Interviewer: The target is an ArsR family transcriptional regulator, with this sequence: MGQDSRDRITLLPSEAGGVEMVAKFFRALGDPTRLRLLEFLLHGEHTVGECVSHVGLAQGRVSTHLACLADCGYVTARRDGRRTFYTVTDPRVADLILQARSLAADNAAALAACIRITPSSEESTR

The starting minibinder is: SSFLEREMEKERKLYELTEKYLAKYDEVDRKLRAGEITKAEAERMWEEYYAQFKEERRAIKAQ

Predicted complex (target, then binder):
Amino acid sequence: MGQDSRDRITLLPSEAGGVEMVAKFFRALGDPTRLRLLEFLLHGEHTVGECVSHVGLAQGRVSTHLACLADCGYVTARRDGRRTFYTVTDPRVADLILQARSLAADNAAALAACIRITPSSEESTR
Amino acid sequence: SSFLEREMEKERKLYELTEKYLAKYDEVDRKLRAGEITKAEAERMWEEYYAQFKEERRAIKAQ
């Protein structure tokens, strides 16, 4: 009896974390900086310095985002001397981003109206 | 399994660590925009927070 009779594949404990792990996985993409970095890395392997130049933010912040992406499996880090290089090695990452962009475009009006998801900034509303 | 539970706990801790340090960077950026610190001071603070981030991340991954 057991798992075989249910014909399921589970990568994570079904009771403790399957849905929660998937939610955290998507939450890692819920940051515009991480999305910009990820899209940049889809075009090739880049150093931390190149990533910093691309997004225009402090190196510590960029490196923290890159570490998050690496921990979630979106990118792979490679150290070569004093330089750290990042790359996307799983082609499913590109597919995920493209589908997310397509869905967001199809629902743009609803997304623009949804205040529960919009990042709040009191300065920007002034 | 206890292995999967430990891996899920590590991933939770790593995610929370990222949010913790992004908030610290945000506070430095706020102080810089408000003129409370200089750009040189902000750069030093960003570097110090990232060094702390790396240390805490290494400890979580070693668990």

Designer: Every structure and binding outcome here is predicted rather than measured.

Interviewer: Does T18V, in the binder's first helix, impair binding to the target?

Designer: No, predicted binding is left about intact. Threonine rests against the target's C68, and the similarly sized valine touches both C68 and T64. The hydroxyl seems dispensable, but with no clear gain, the starting design remains the template for the next mutation.

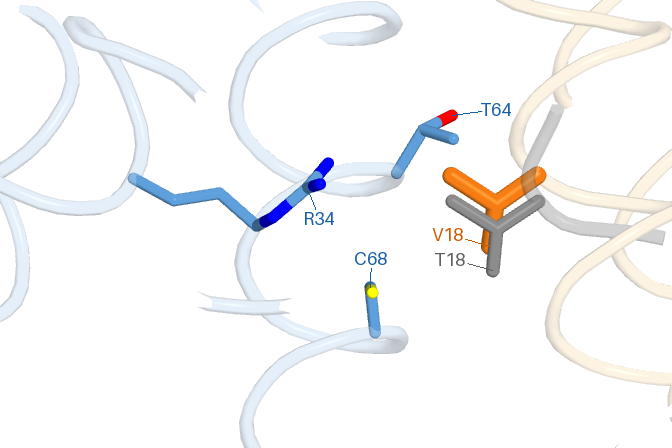
T18V beside target R34, T64 and C68, with the old side chain gray, the new one orange and target residues blue. These views use one predicted model apiece and draw its polar contacts as dashes; the discussion ignores those that don't recur across predictions.

Interviewer: Does W46D, in the second helix, make the binder stickier?

Designer: Yes, it is predicted to be stickier. Tryptophan only leans on the target's A58. Aspartate keeps that contact, reaches G60 and hydrogen bonds to the backbone of G60 and R61. A small carboxylate is a good partner for backbone NH groups, which probably explains the gain. This variant becomes the template.

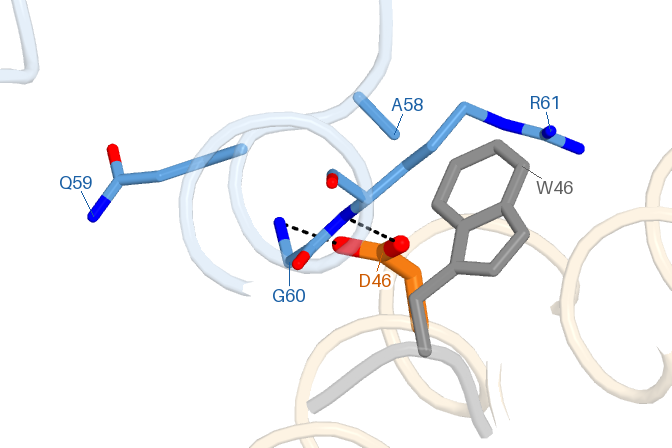
W46D with target A58, Q59, G60 and R61.

Interviewer: What's Y50N, a turn further along, likely to do to binding?

Designer: Diminish it, according to the prediction. Tyrosine covers the target's G60 and S63, while the shorter asparagine reaches only G60. The ring's broader coverage appears useful, so tyrosine stays.

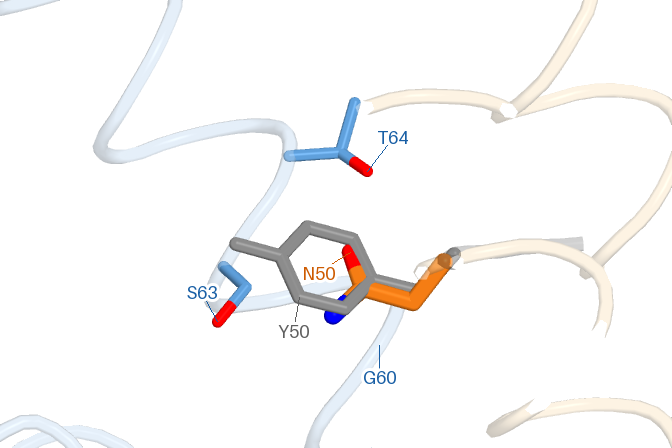
Y50N with target G60, S63 and T64.

Interviewer: How would Y25F, in the first helix, change the interaction?

Designer: It is predicted to weaken it greatly. Tyrosine lies against the target's G60, R61 and T64, with hydrogen bonds to T64 and the G60 backbone, and another from its own backbone to R61. With phenylalanine, the binder cannot be placed reliably. Only the hydroxyl is removed, which suggests that its bonds anchor this region.

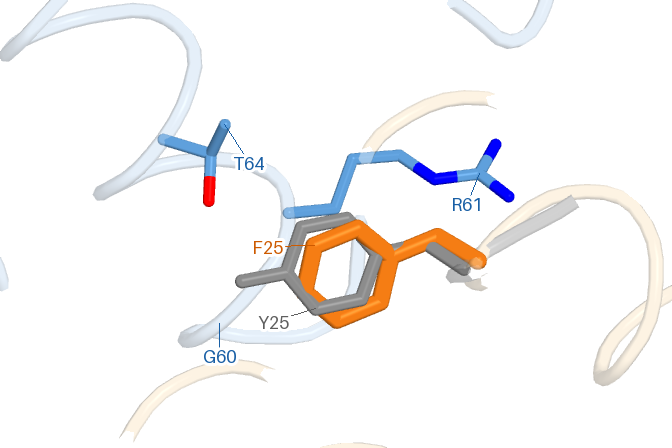
Y25F with target G60, R61 and T64.

Interviewer: R57I, in the second helix: keep or toss, binding-wise?

Designer: Toss; predicted binding is far worse. Arginine lies against the target's A67 and forms a salt bridge with D71. Isoleucine offers neither that reach nor that charge, a plausible reason why this variant has no dependable bound structure.

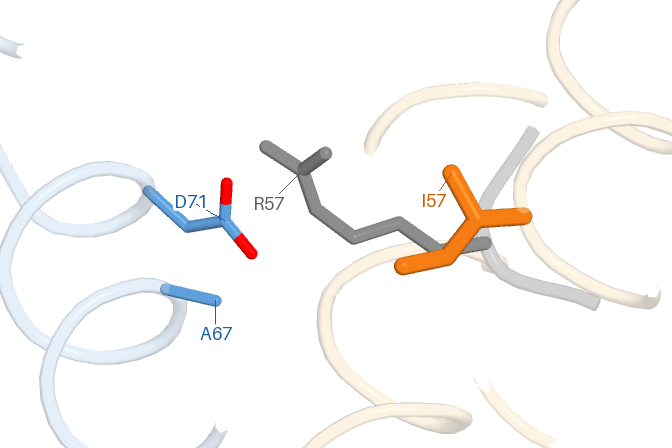
R57I with target A67 and D71.

Interviewer: If we make Y25Q, do we lose affinity?

Designer: Yes, predicted affinity falls sharply, and the binder's placement is uncertain. Glutamine can form hydrogen bonds, but apparently cannot replace a rigid ring that covers the target's G60, R61 and T64 while holding a hydroxyl in position.

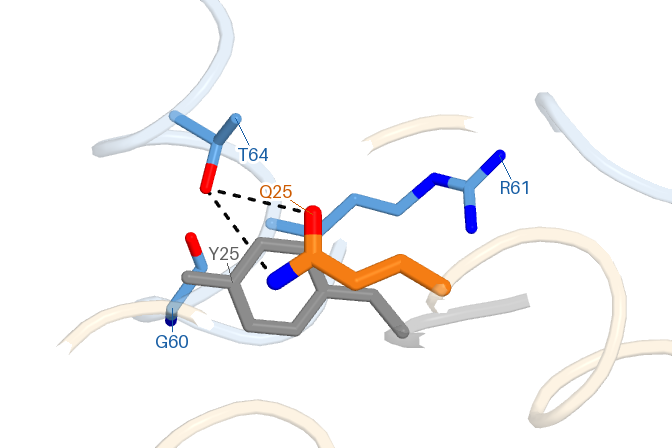
Y25Q with target G60, R61 and T64.

Interviewer: Does K61M, near the end of the binder's second helix, impair binding?

Designer: Yes, modelled binding is impaired. Lysine forms a salt bridge with the target's D71, whereas methionine, similar in length but neutral, finds no lasting contact. The positive charge is probably what counts.

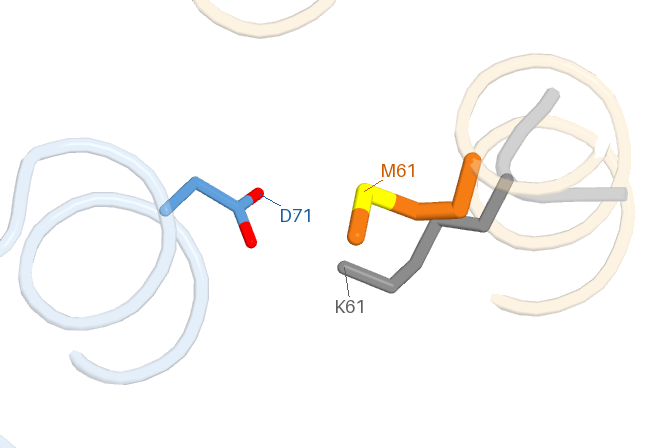
K61M with target D71.

Interviewer: Does Y25W make the binder stickier?

Designer: No, less sticky in the prediction. Tryptophan still covers the target's G60, R61 and T64, but the hydrogen bonds at this position disappear. A new salt bridge from binder E19 to target R34 apparently does not make up for them.

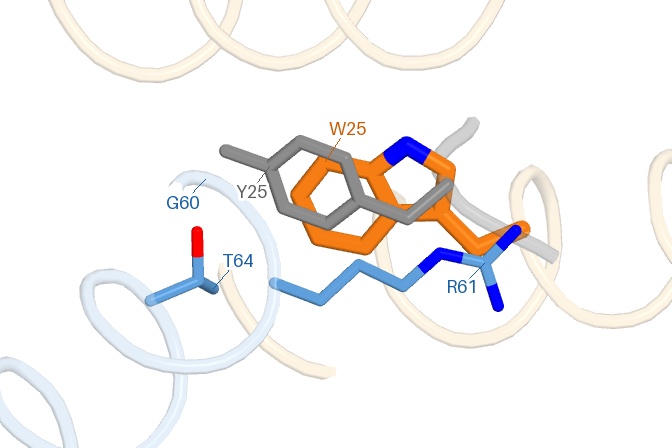
Y25W with target G60, R61 and T64.

Interviewer: What's R12D, in the first helix, likely to do?

Designer: It is expected to enhance binding. Arginine only grazes the target's K24, and both are positive. Aspartate settles against K24 and forms a salt bridge, plausibly turning repulsion into attraction. Binder E19 also gains a bridge to target R126. The template now carries W46D and R12D.

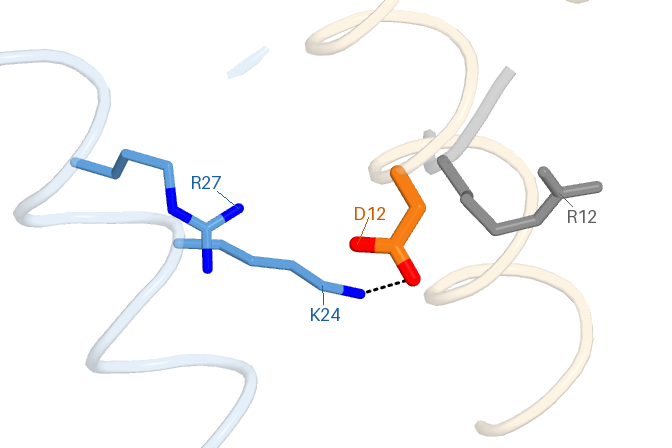
R12D with target K24 and R27.

Interviewer: How would Y25W change the interaction on this template?

Designer: It would weaken it here too, by the prediction. Tryptophan touches the target's G60, R61 and T64, but gives up this template's hydrogen bonds to R61 and T64. Binder M8 also loses touch with target G17. Again, a larger ring seems a poor exchange for polar bonds.

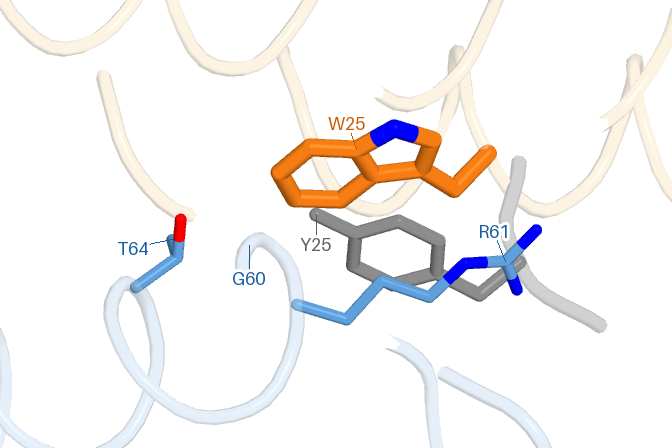
Y25W with target G60, R61 and T64.

Interviewer: Y15M, in the first helix: keep or toss?

Designer: Keep; predicted binding improves. Tyrosine contacts the target's R27 and C68, and methionine adds A28, perhaps because a flexible chain fits more closely than a ring. Elsewhere, binder Y25 regains its packing and hydrogen bond with target G60, and binder D26 pairs with target R61. The bridges from binder E19 and D46 to target R126 and R61, respectively, are lost. Y15M joins the template.

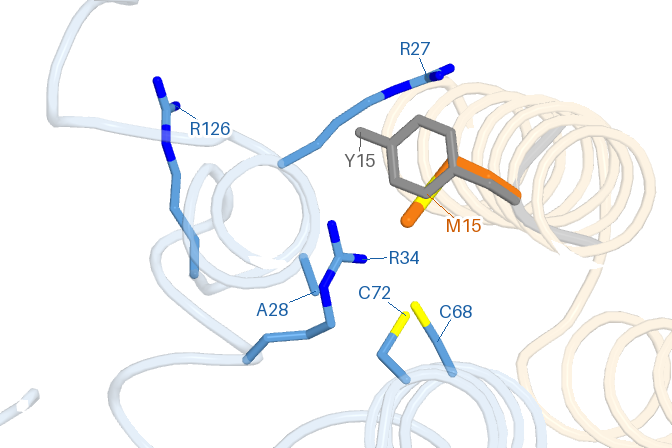
Y15M with target R27, A28, R34, C68, C72 and R126.

Interviewer: If we make E19R, a turn along the same helix, do we lose affinity?

Designer: Yes, computed affinity drops steeply. Either side chain only brushes the target's R27, but a positive charge beside that arginine may be repelled. Binder Y25, D26 and D46 also lose contacts with target G60, R61 and A58, respectively, although D46 gains a salt bridge to R61.

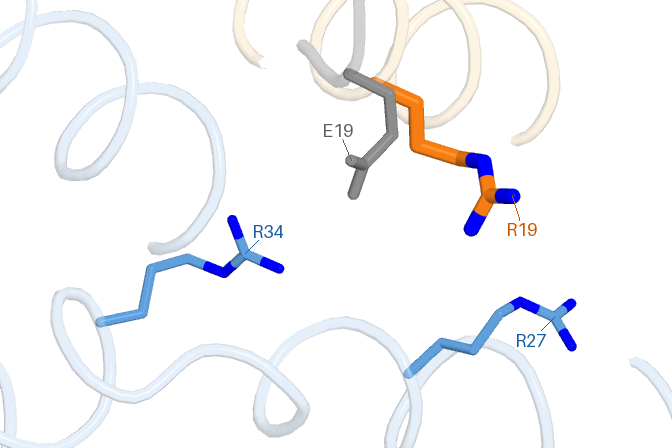
E19R with target R27 and R34.

Interviewer: Does E19S impair binding?

Designer: Yes, predicted binding suffers. Serine has no stable target contact, binder Y25 loses its hold on target G60, and binder D46 replaces D26 in a salt bridge with target R61. Since a neutral residue also costs something, glutamate may offer a longer-range attraction to the target's nearby arginines.

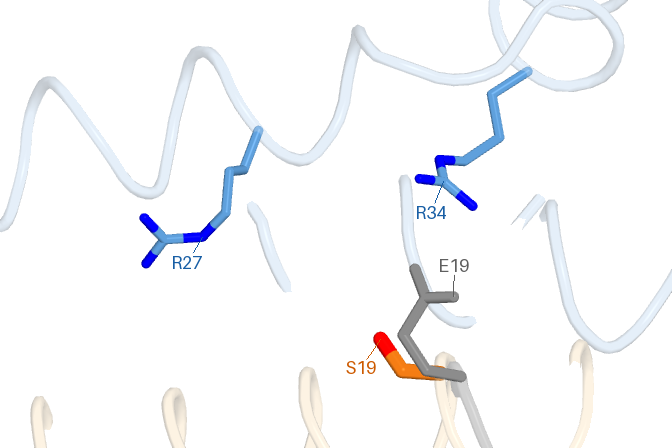
E19S with target R27 and R34.

Interviewer: Does M8Q, early in the first helix, make the binder stickier?

Designer: No, it is modelled as less sticky. Methionine nestles against the target's G17, E20 and M21, while glutamine merely skims A16, G17, M21 and K24. Binder E11 and Y25 also let go of target K24 and G60, despite new salt bridges elsewhere. This patch seems to prefer a nonpolar side chain.

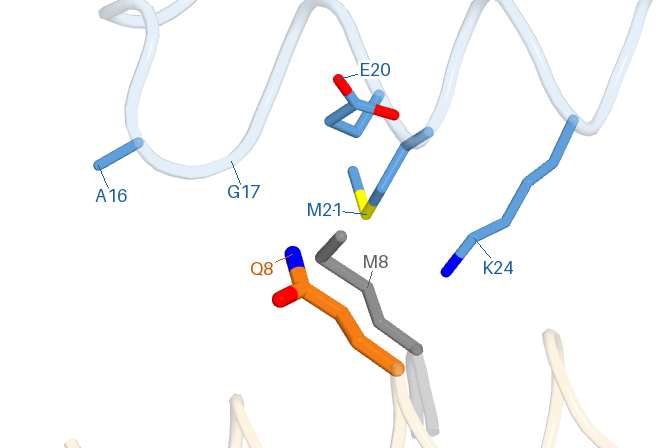
M8Q with target A16, G17, E20, M21 and K24.

Interviewer: What's E19D likely to do to binding?

Designer: Likely diminish it, the prediction says. Aspartate keeps the charge but loses the faint contact with target R27, so length may matter too. The contacts of binder Y25, D26 and D46 shift as they do with E19R. The local contacts alone don't explain why this position is so sensitive.

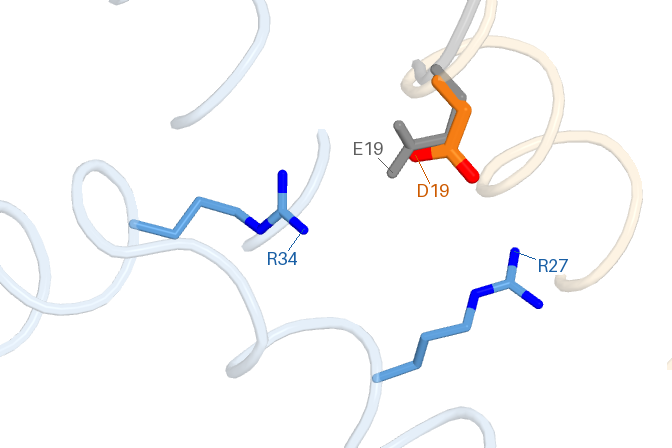
E19D with target R27 and R34.

Interviewer: How would L14Y, in the first helix, change the interaction?

Designer: It is predicted to weaken it severely. Both residues sit against the target's D71, but with tyrosine, binder K61 loses its bridge to D71 and binder M15 leaves target A28. The bulkier ring may push its neighbours out of position.

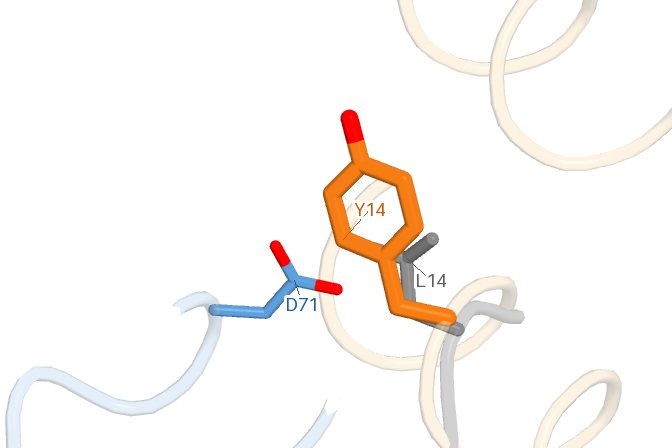
L14Y with target D71.

Interviewer: K61Y: keep or toss, binding-wise?

Designer: Toss; computed binding worsens. Tyrosine touches the target's D71 and hydrogen bonds to it, but lysine's salt bridge is gone. Together with K61M, this suggests a preference for positive charge over contact alone.

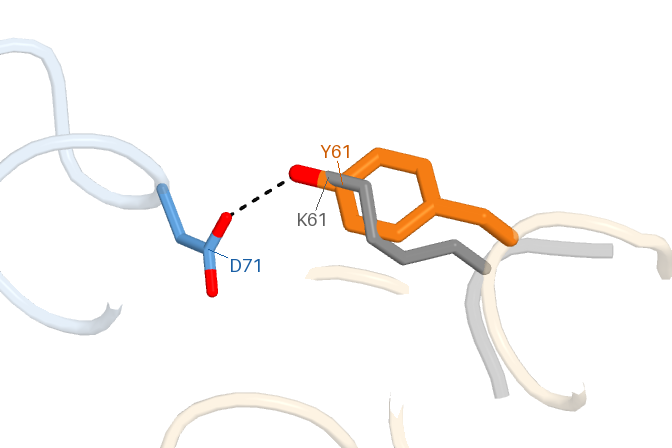
K61Y with target D71.

Interviewer: Which variant is best overall?

Designer: The one carrying R12D, Y15M and W46D. It is predicted to bind far better than the start, with a confidently modelled interface: SSFLEREMEKEDKLMELTEKYLAKYDEVDRKLRAGEITKAEAERMDEEYYAQFKEERRAIKAQ

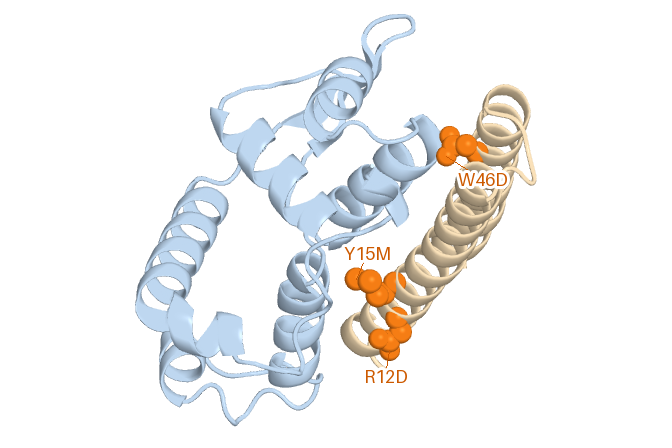
The whole final complex, with the target pale blue, the binder pale orange and the side chains of R12D, Y15M and W46D as orange spheres.

Interviewer: What does this target want from a binder?

Designer: Around the target's A58 to T64, the predictions favor tyrosine at binder position 25, for both ring and hydroxyl, aspartate at 46 to meet the backbone, and tyrosine at 50 for coverage.

They also favor complementary charges. Binder D12 pairs with target K24, binder D26 and D29 with target R61, and binder R57 and K61 with target D71. Glutamate is preferred at binder position 19, despite little direct contact.

For packing, they favor methionine at binder positions 8 and 15 and leucine at 14, while 18 accepts threonine or valine. Binder L22 rests on target H65, and binder F53 on target T64 and A67, though no variant tests those two, or binder D26 and D29.

The predictions argue against replacing the binder's Y25 or E19, removing the positive charge at 57 or 61, placing arginine at 12, shortening 50, making 8 polar, or crowding 14 with a large ring.